Mutational analysis of an antibody Fv designed against HypC

The target was the archaeal hydrogenase assembly protein HypC: MCLAVPGRIARIDKDLATVDYGREQRVARILEGDFRPGDYCVVQGGIVALKVRKDEAEESLRLYQQAIGE

The starting Fv was: VH: EVKLVESGGGLVKPGGSLKLSCAASGFTFSNYLMSWVRQSPEKRLEWVAEVVPNGSKKYYPDTVTGRFTISRDNAKNILYLEMSSLRSEDTAMYYCTRGGDDDFEALLFAYWGQGTLVTVSA VL: DILLTQSPASLSASVGETVTITCRASENIYKLLAWYQQKQGKSPQLLVYNANRLAEGVPSRFSGSGSDTQFSLKINTLQPEDFGTYYCQHLDGPEGTFGGGTKLEIK

Here is the predicted structure of the unmutated complex.
Amino acid sequence: MCLAVPGRIARIDKDLATVDYGREQRVARILEGDFRPGDYCVVQGGIVALKVRKDEAEESLRLYQQAIGE
Amino acid sequence: EVKLVESGGGLVKPGGSLKLSCAASGFTFSNYLMSWVRQSPEKRLEWVAEVVPNGSKKYYPDTVTGRFTISRDNAKNILYLEMSSLRSEDTAMYYCTRGGDDDFEALLFAYWGQGTLVTVSA
Amino acid sequence: DILLTQSPASLSASVGETVTITCRASENIYKLLAWYQQKQGKSPQLLVYNANRLAEGVPSRFSGSGSDTQFSLKINTLQPEDFGTYYCQHLDGPEGTFGGGTKLEIK
């Protein structure tokens, strides 16, 4: 199992979220839940899976970016 | 080996209806976003339908909204496209597509079937 | 509403040459651009996603680049199996839009 990396929702167009990881982005569908731009989330299989606290998300993103040389 | 086999295409008159099927094998069907993409005689590609893994949400472009319905049977590993009020501009090769394994390609068209031809003509 | 403009519409090249195809978006789409290859008589296949990531099994002679509105697909050292039509696609919005295609012919 790969580690789940949280990303920041940059925008939402209806049910479609653009999730930002720094140098790269994902597009994912929101099936349920109340998500807004600025929220942090985990994407799994093209679906926005869960909301993550900002401080935990930022730490996870920092570690991810260090692993890929950012 | 991922395998997608479309069927159900044919000749139909304007205003008519048709139901396409896509038999899927070689992967856990219920884990993936599935889509239909069509290619016109002029070779233009257009996405026309998408359904999320559990079947609960479906998406369409304005060009087919209200006329096409995507659905999936996760027990039988079959994807469907019901088409109604068909027009001549719906004439195309219709491809069944599966999303990718990577979260960055999950909504992309990573695997394609061979296609089934739909011709709408008087 | 985002338009993708591919250039050129067609291109002739010889085996062993290096070619570059471009795709321009009418709006900023970040790196949300994919490339597909369609060989004559076959279905399209995903080559590149997120602007510069190769899909599984794609030879390293293919590379994607660009961001925002300007994107390129480069094919180094063309092989006979590389001839066909190449399409770009964006995912910024619910309706993912394809470019008009670039036909790569042997000459």
């Amino acid at each position: 199992m790969c580690l789940a990396v949280p990303g920041r929702i940059a925008r939402i167009d209806k049910d479609l979220a653009t999730v930002d990881y720094g140098r790269e982005q994902r597009v994912a569908r929101i099936l349920e839940g109340d998500f807004r731009p600025g929220d942090y989330c985990v994407v799994q299989g093209g679906i926005v899976a869960l909301k993550v606290r900002k401080d935990e998300a930022e730490e996870s993103l920092r570690l991810y970016q260090q692993a890929i040389g950012e | 080996e991922v395998k997608l086999v479309e069927s159900g295409g044919g000749l139909v008159k304007p205003g008519g209806s048709l139901k396409l099927s896509c038999a899927a094998s070689g992967f856990t069907f219920s884990n993936y976003l599935m889509s239909w993409v069509r290619q016109s005689p002029e070779k233009r590609l257009e996405w026309v339908a998408e359904v999320v893994p559990n079947g609960s949400k479906k998406y369409y472009p304005d060009t087919v909204t209200g006329r096409f319905t995507i659905s999936r049977d996760n027990a039988k590993n079959i994807l469907y496209l019901e088409m109604s009020s068909l027009r001549s501009e719906d004439t195309a090769m219709y491809y069944c597509t599966r999303g990718g394994d990577d979260d960055f390609e999950a909504l992309l068209f990573a695997y394609w079937g061979q296609g089934t031809l739909v011709t709408v003509s008087a | 509403d985002i338009l993708l403009t591919q250039s050129p519409a067609s291109l002739s090249a010889s085996v062993g040459e290096t070619v570059t195809i471009t795709c321009r978006a009418s709006e900023n789409i970040y790196k949300l651009l994919a490339w597909y290859q369609q060989k004559q008589g076959k279905s399209p296949q995903l080559l590149v996603y997120n602007a510069n990531r190769l899909a599984e099994g794609v030879p390293s002679r293919f590379s994607g680049s660009g961001s925002d509105t300007q994107f390129s697909l480069k094919i180094n050292t063309l092989q006979p199996e590389d001839f066909g039509t190449y399409y770009c696609q964006h995912l910024d919005g619910p309706e993912g839009t394809f470019g008009g295609g670039t036909k790569l012919e042997i000459k």

The site comprised HypC strand residues from Arg11 to Thr18, Gln25 to Arg29 and Val43 to Ile47, with adjoining loops. Numbering is sequential along each chain, and residues not marked VH or VL belong to HypC. Every structure and outcome here reflects a computational model's view of the interface, and none was measured in the laboratory.

Round 1 changed VL leucine 91 to isoleucine and VL aspartate 92 to alanine. The leucine had packed against Val27, and the aspartate had formed a salt bridge with Arg11. Predicted affinity stood above that of the starting Fv, and the variant became the working design. VL Ile91 kept Val27, VL Ala92 hydrogen-bonded to Arg11 through its backbone, and VL Glu95 gained a salt bridge with Lys14. This new pairing may have offset the lost one.

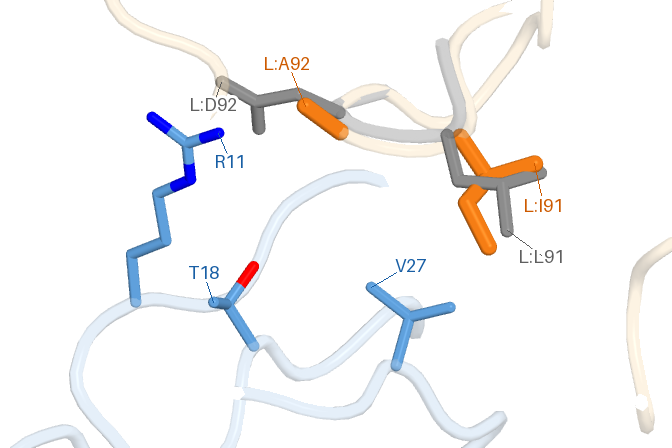
VL leucine 91 to isoleucine and aspartate 92 to alanine beside Arg11, Thr18 and Val27, with old side chains gray, new ones orange and HypC residues blue. The close-ups each come from a single predicted structure, whose polar contacts are dashed; the description keeps to bonds found in a majority of the models.

Round 2 changed VH serine 56 to tyrosine and VH aspartate 103 to glutamine. The serine had grazed Leu31, while the aspartate had paired with Arg26 and hydrogen-bonded to the Gly45 backbone. The variant was predicted to underperform the working design by far. No reliable pose emerged, so the loss of the carboxylate and the added bulk both remained possible causes.

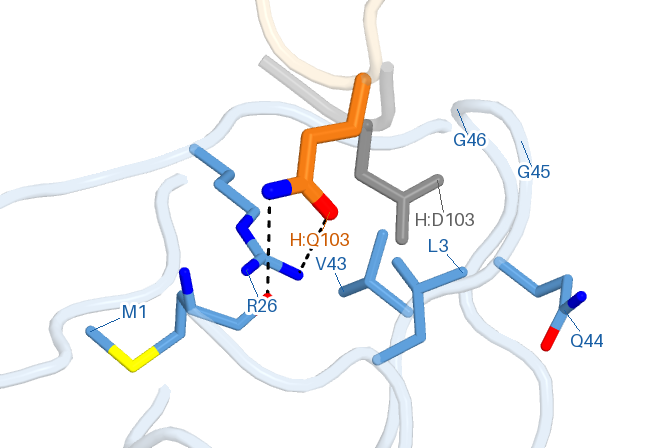
VH aspartate 103 to glutamine, with Arg26 and Val43 to Gly46.

Round 3 changed VH tyrosine 59 to lysine and VL asparagine 28 to glutamine. The tyrosine had hydrogen-bonded to Asp15 and packed against it and Arg29; the asparagine had only brushed Arg11. With these mutations, the Fv was expected to grip more loosely than the working design. VL Gln28 stayed peripheral. VH Lys59 formed a salt bridge with Asp15 but lay near Arg29, whose like charge probably made it a poorer neighbor for lysine than for a neutral ring.

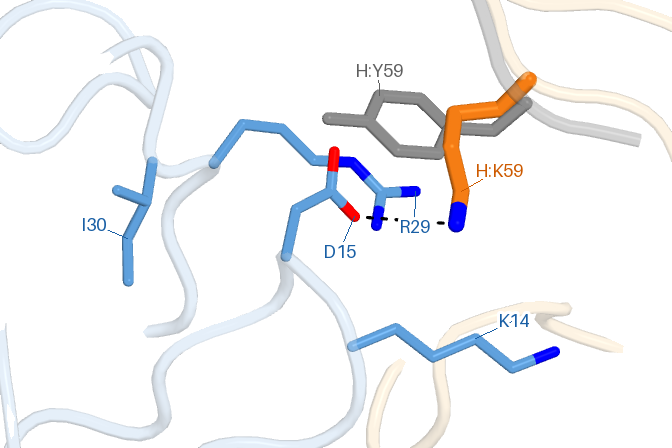
VH tyrosine 59 to lysine, with Asp15 and Arg29.

Round 4 changed VH glutamate 50, the salt-bridge partner of Arg29, to arginine, and VH tyrosine 59, which lay against Asp15 and Arg29, to isoleucine. Computed affinity fell far below that of the working design. The complex could not be placed with confidence. Repulsion between the arginines was plausible, though the missing ring could also have mattered.

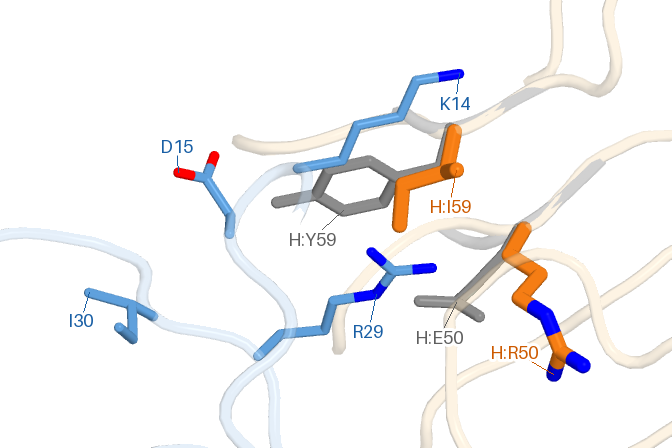
VH glutamate 50 to arginine and tyrosine 59 to isoleucine, laid onto the earlier pose beside Asp15 and Arg29.

Round 5 changed VH leucine 33 to phenylalanine and VL lysine 31 to asparagine. The leucine had rested on Gly46, and the lysine had skimmed Arg23 and Gln25. The variant was predicted to outperform the working design and replaced it. VH Phe33 covered Arg29, Gly46 and Ile47, while VL Asn31 hydrogen-bonded to the Gln25 backbone. Broader packing and the new bond could each have helped.

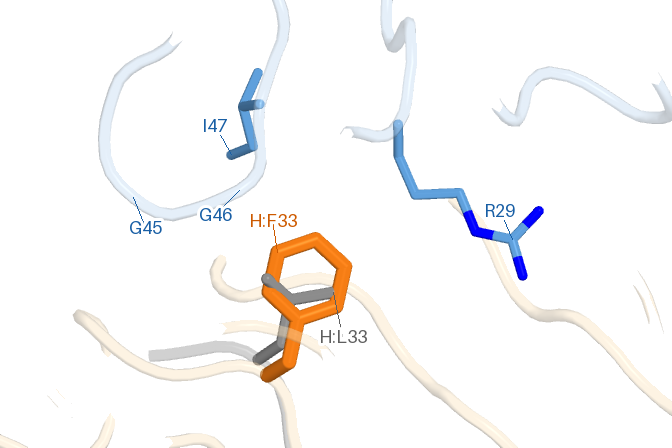
VH leucine 33 to phenylalanine, with Arg29, Gly46 and Ile47.

Round 6 changed VH lysine 58, which had no steady contact, to threonine, and VH phenylalanine 104, which lay across Glu24, Gln25 and Arg26, to proline. The modelled grip was looser than the working design's. VH Thr58 made no lasting contact, VH Pro104 only grazed Val27, and VH Asp103 lost its bond to Gly45. Proline may have distorted CDR-H3 as well as shortening its reach.

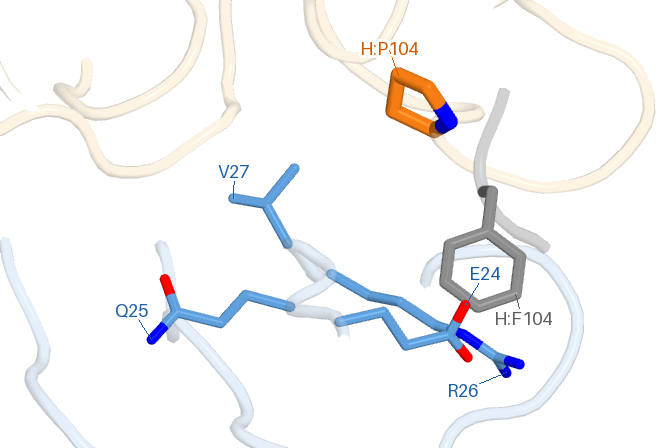
VH phenylalanine 104 to proline, with Glu24 to Val27.

Round 7 changed VL alanine 55, which lacked a steady contact, to leucine, and VL glycine 93, at the edge of Leu16, to threonine. Predicted affinity stood about level with that of the working design, which was retained. VL Leu55 remained uninvolved, and VL Thr93 lightly touched Arg11, Asp13 and Leu16. New packing of VH Asp103 on Val43 and VL Pro94 on Leu16 apparently added little.

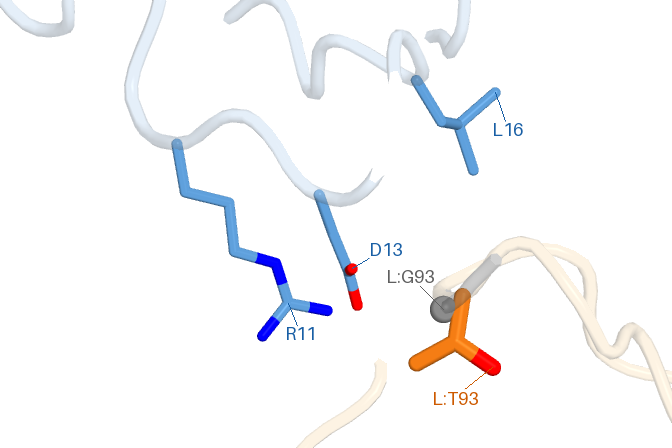
VL glycine 93 to threonine, with Arg11, Asp13 and Leu16.

Round 8 changed VH aspartate 103 to isoleucine and VL asparagine 31 to lysine. The aspartate had bonded to Arg26 and the Gly45 backbone, and the asparagine to the Gln25 backbone. In the prediction, the variant greatly underperformed the working design. It yielded no dependable pose. Because VL Lys31 had been tolerated earlier, suspicion fell mainly on isoleucine, whose side chain cannot hydrogen-bond.

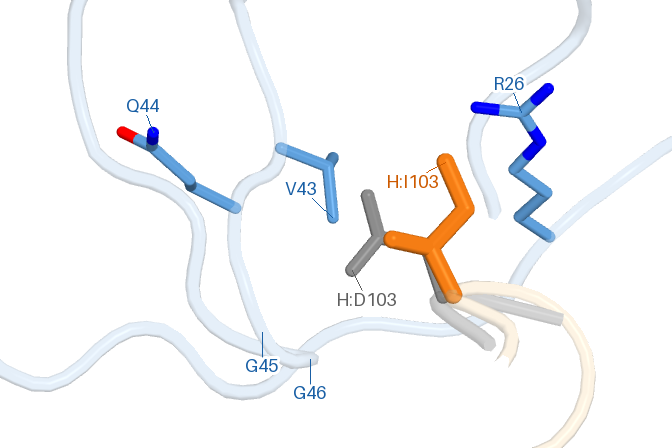
VH aspartate 103 to isoleucine, with Arg26 and Val43 to Gly46.

Round 9 changed VH phenylalanine 104, packed along Glu24 to Arg26, to lysine, and VL glycine 93, beside Leu16, to threonine. Once these mutations were made, the Fv was expected to grip more tightly than the working design, and both were carried forward. VL Thr93 grazed Leu16, and the extra packing of round 7 returned. VH Lys104 packed against Arg26 despite their like charges, while VH Asp103 lost its salt bridge. Comparison with round 7 pointed tentatively to the lysine, but the contacts did not explain the gain.

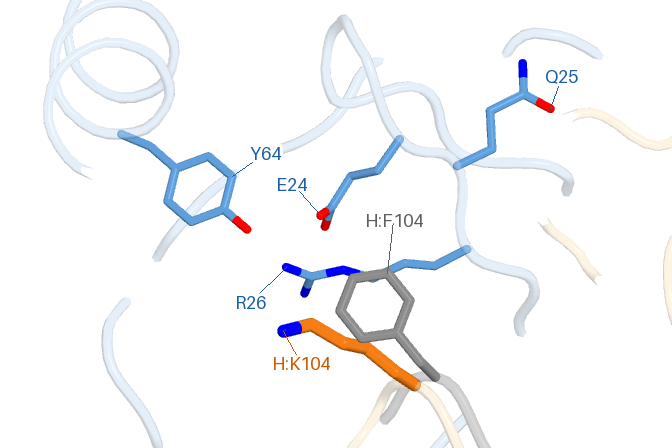
VH phenylalanine 104 to lysine, with Glu24 to Arg26 and Tyr64.

Round 10 changed VH valine 52, packed on Leu31, to isoleucine, and VL tyrosine 30, packed on Gln25, to serine. Computed affinity roughly matched that of the working design, which remained in place. Both new residues kept those contacts, suggesting that neither depended on exact side-chain size.

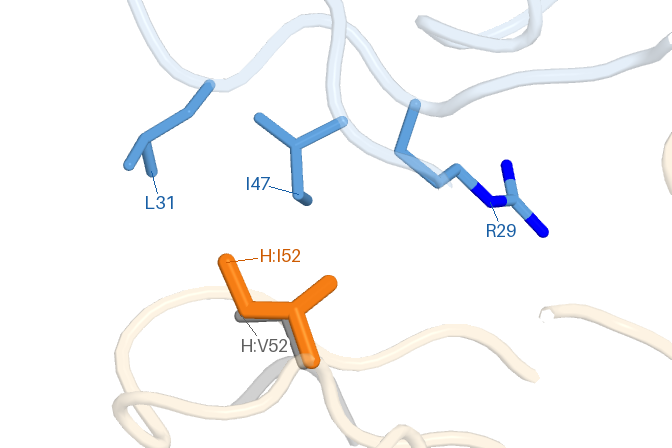
VH valine 52 to isoleucine, with Arg29, Leu31 and Ile47.

Round 11 changed VL alanine 92 to leucine and VL glutamate 95 to valine. The alanine had lightly touched Arg11, Leu16 and Thr18, and the glutamate had paired with Lys14. The variant was predicted to underperform the working design. VL Leu92 packed on Arg11 and Thr18, and VH Asp103 regained Arg26, but VL Val95 had no steady partner and VL Asn31 lost its bond to Gln25. These losses probably outweighed the gains.

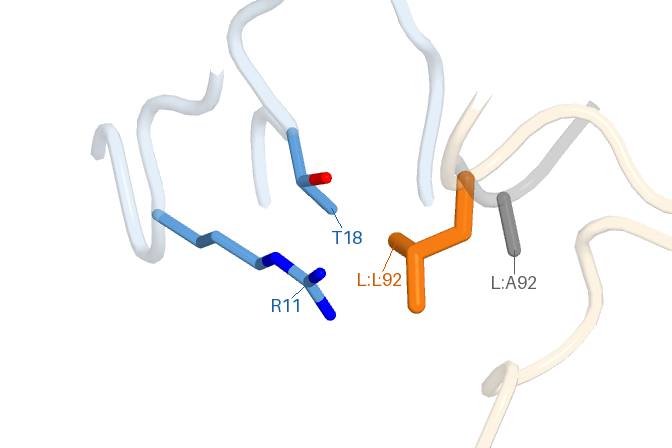
VL alanine 92 to leucine, with Arg11 and Thr18.

Round 12 changed VH alanine 106, resting on Gly45, to serine, and VL isoleucine 91, resting on Val27, to proline. The Fv was expected to hold HypC more loosely than the working design did. VH Ser106 hydrogen-bonded to the Gly46 backbone, but VL Pro91 only brushed Leu16 and Val27, and VL Pro94 left Leu16. Poorer hydrophobic packing by CDR-L3 was a likely cause.

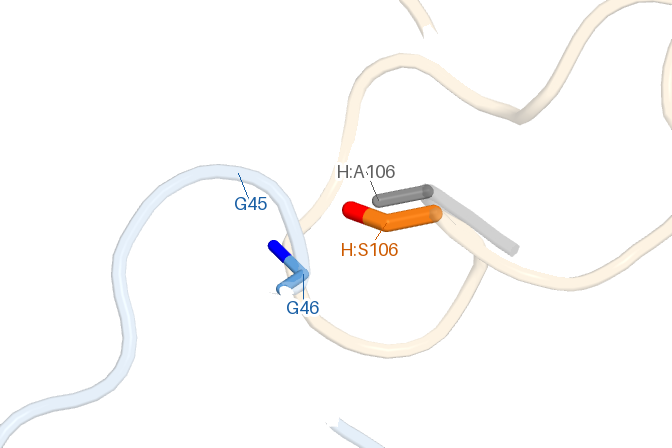
VH alanine 106 to serine, with Gly45 and Gly46.

Round 13 changed VH proline 53, packed on Ile47, to asparagine, and VL leucine 32, spanning Gln25 to Val27, to alanine. Predicted affinity stood far below that of the working design. No credible pose was found. Both mutations removed nonpolar surface that had met HypC, and either could have been responsible.

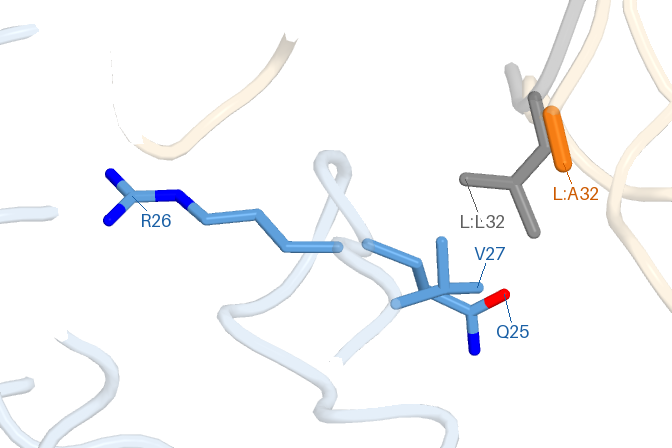
VL leucine 32 to alanine, with Gln25, Arg26 and Val27.

Round 14 changed VL tyrosine 30, against Gln25, to aspartate, and VL alanine 92, near Arg11, Leu16 and Thr18, to isoleucine. The modelled variant performed far worse than the working design. Its pose was uncertain. Since VL Ser30 had been tolerated, the new charge or the branched VL Ile92 seemed a likelier cause than loss of the ring.

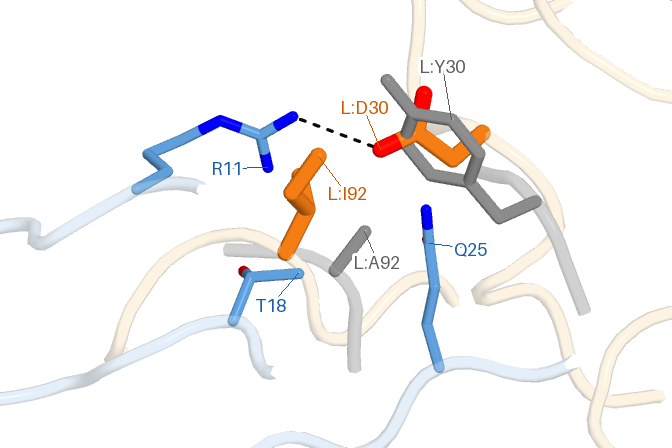
VL tyrosine 30 to aspartate and alanine 92 to isoleucine, with Arg11, Thr18 and Gln25.

Round 15 changed VH aspartate 103 to threonine and VH lysine 104 to arginine. The aspartate had packed on Val43 and Gln44 and bonded to the Gly45 backbone; the lysine had lain against Arg26. The predicted grip was far looser than the working design's. VH Thr103 now met Arg26, VH Arg104 met Gly45, and VH Glu105 packed on Arg26 and Val27. CDR-H3 appeared to have shifted, perhaps for want of its hydrogen bond to Gly45.

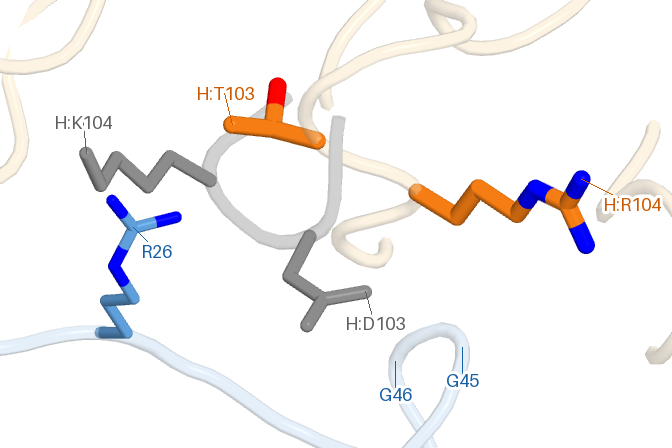
VH aspartate 103 to threonine and lysine 104 to arginine, with the old binder laid onto the new pose beside Arg26, Gly45 and Gly46.

The best design was that of round 9, which combined the mutations of rounds 1, 5 and 9. It was predicted to bind far better than the starting Fv, with moderate confidence in its interface. Its sequence was: VH: EVKLVESGGGLVKPGGSLKLSCAASGFTFSNYFMSWVRQSPEKRLEWVAEVVPNGSKKYYPDTVTGRFTISRDNAKNILYLEMSSLRSEDTAMYYCTRGGDDDKEALLFAYWGQGTLVTVSA VL: DILLTQSPASLSASVGETVTITCRASENIYNLLAWYQQKQGKSPQLLVYNANRLAEGVPSRFSGSGSDTQFSLKINTLQPEDFGTYYCQHIATPEGTFGGGTKLEIK

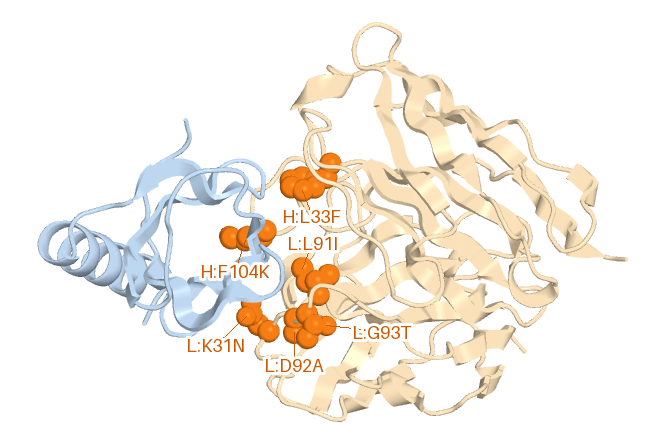
The final complex, with HypC pale blue, the Fv pale orange and side chains differing from the start as orange spheres.

Because mutations came in pairs, single positions could be judged only by inference. The predictions favored surrounding Arg29 with an acid at VH 50 and aromatic rings at VH 33 and 59, and covering Val27 with aliphatic side chains at VL 32 and 91. They also favored VH Pro53 against Ile47, VL Asn31 at the Gln25 backbone, VL Glu95 opposite Lys14 and a small residue at VL 92. VH Asp103 appeared important, probably more for its bond to Gly45 than for its dispensable salt bridge with Arg26, and the best design placed lysine beside it at VH 104. The predictions disfavored new positive charge near Arg29, proline at VH 104 or VL 91, aspartate at VL 30, and every replacement tried for VH Asp103.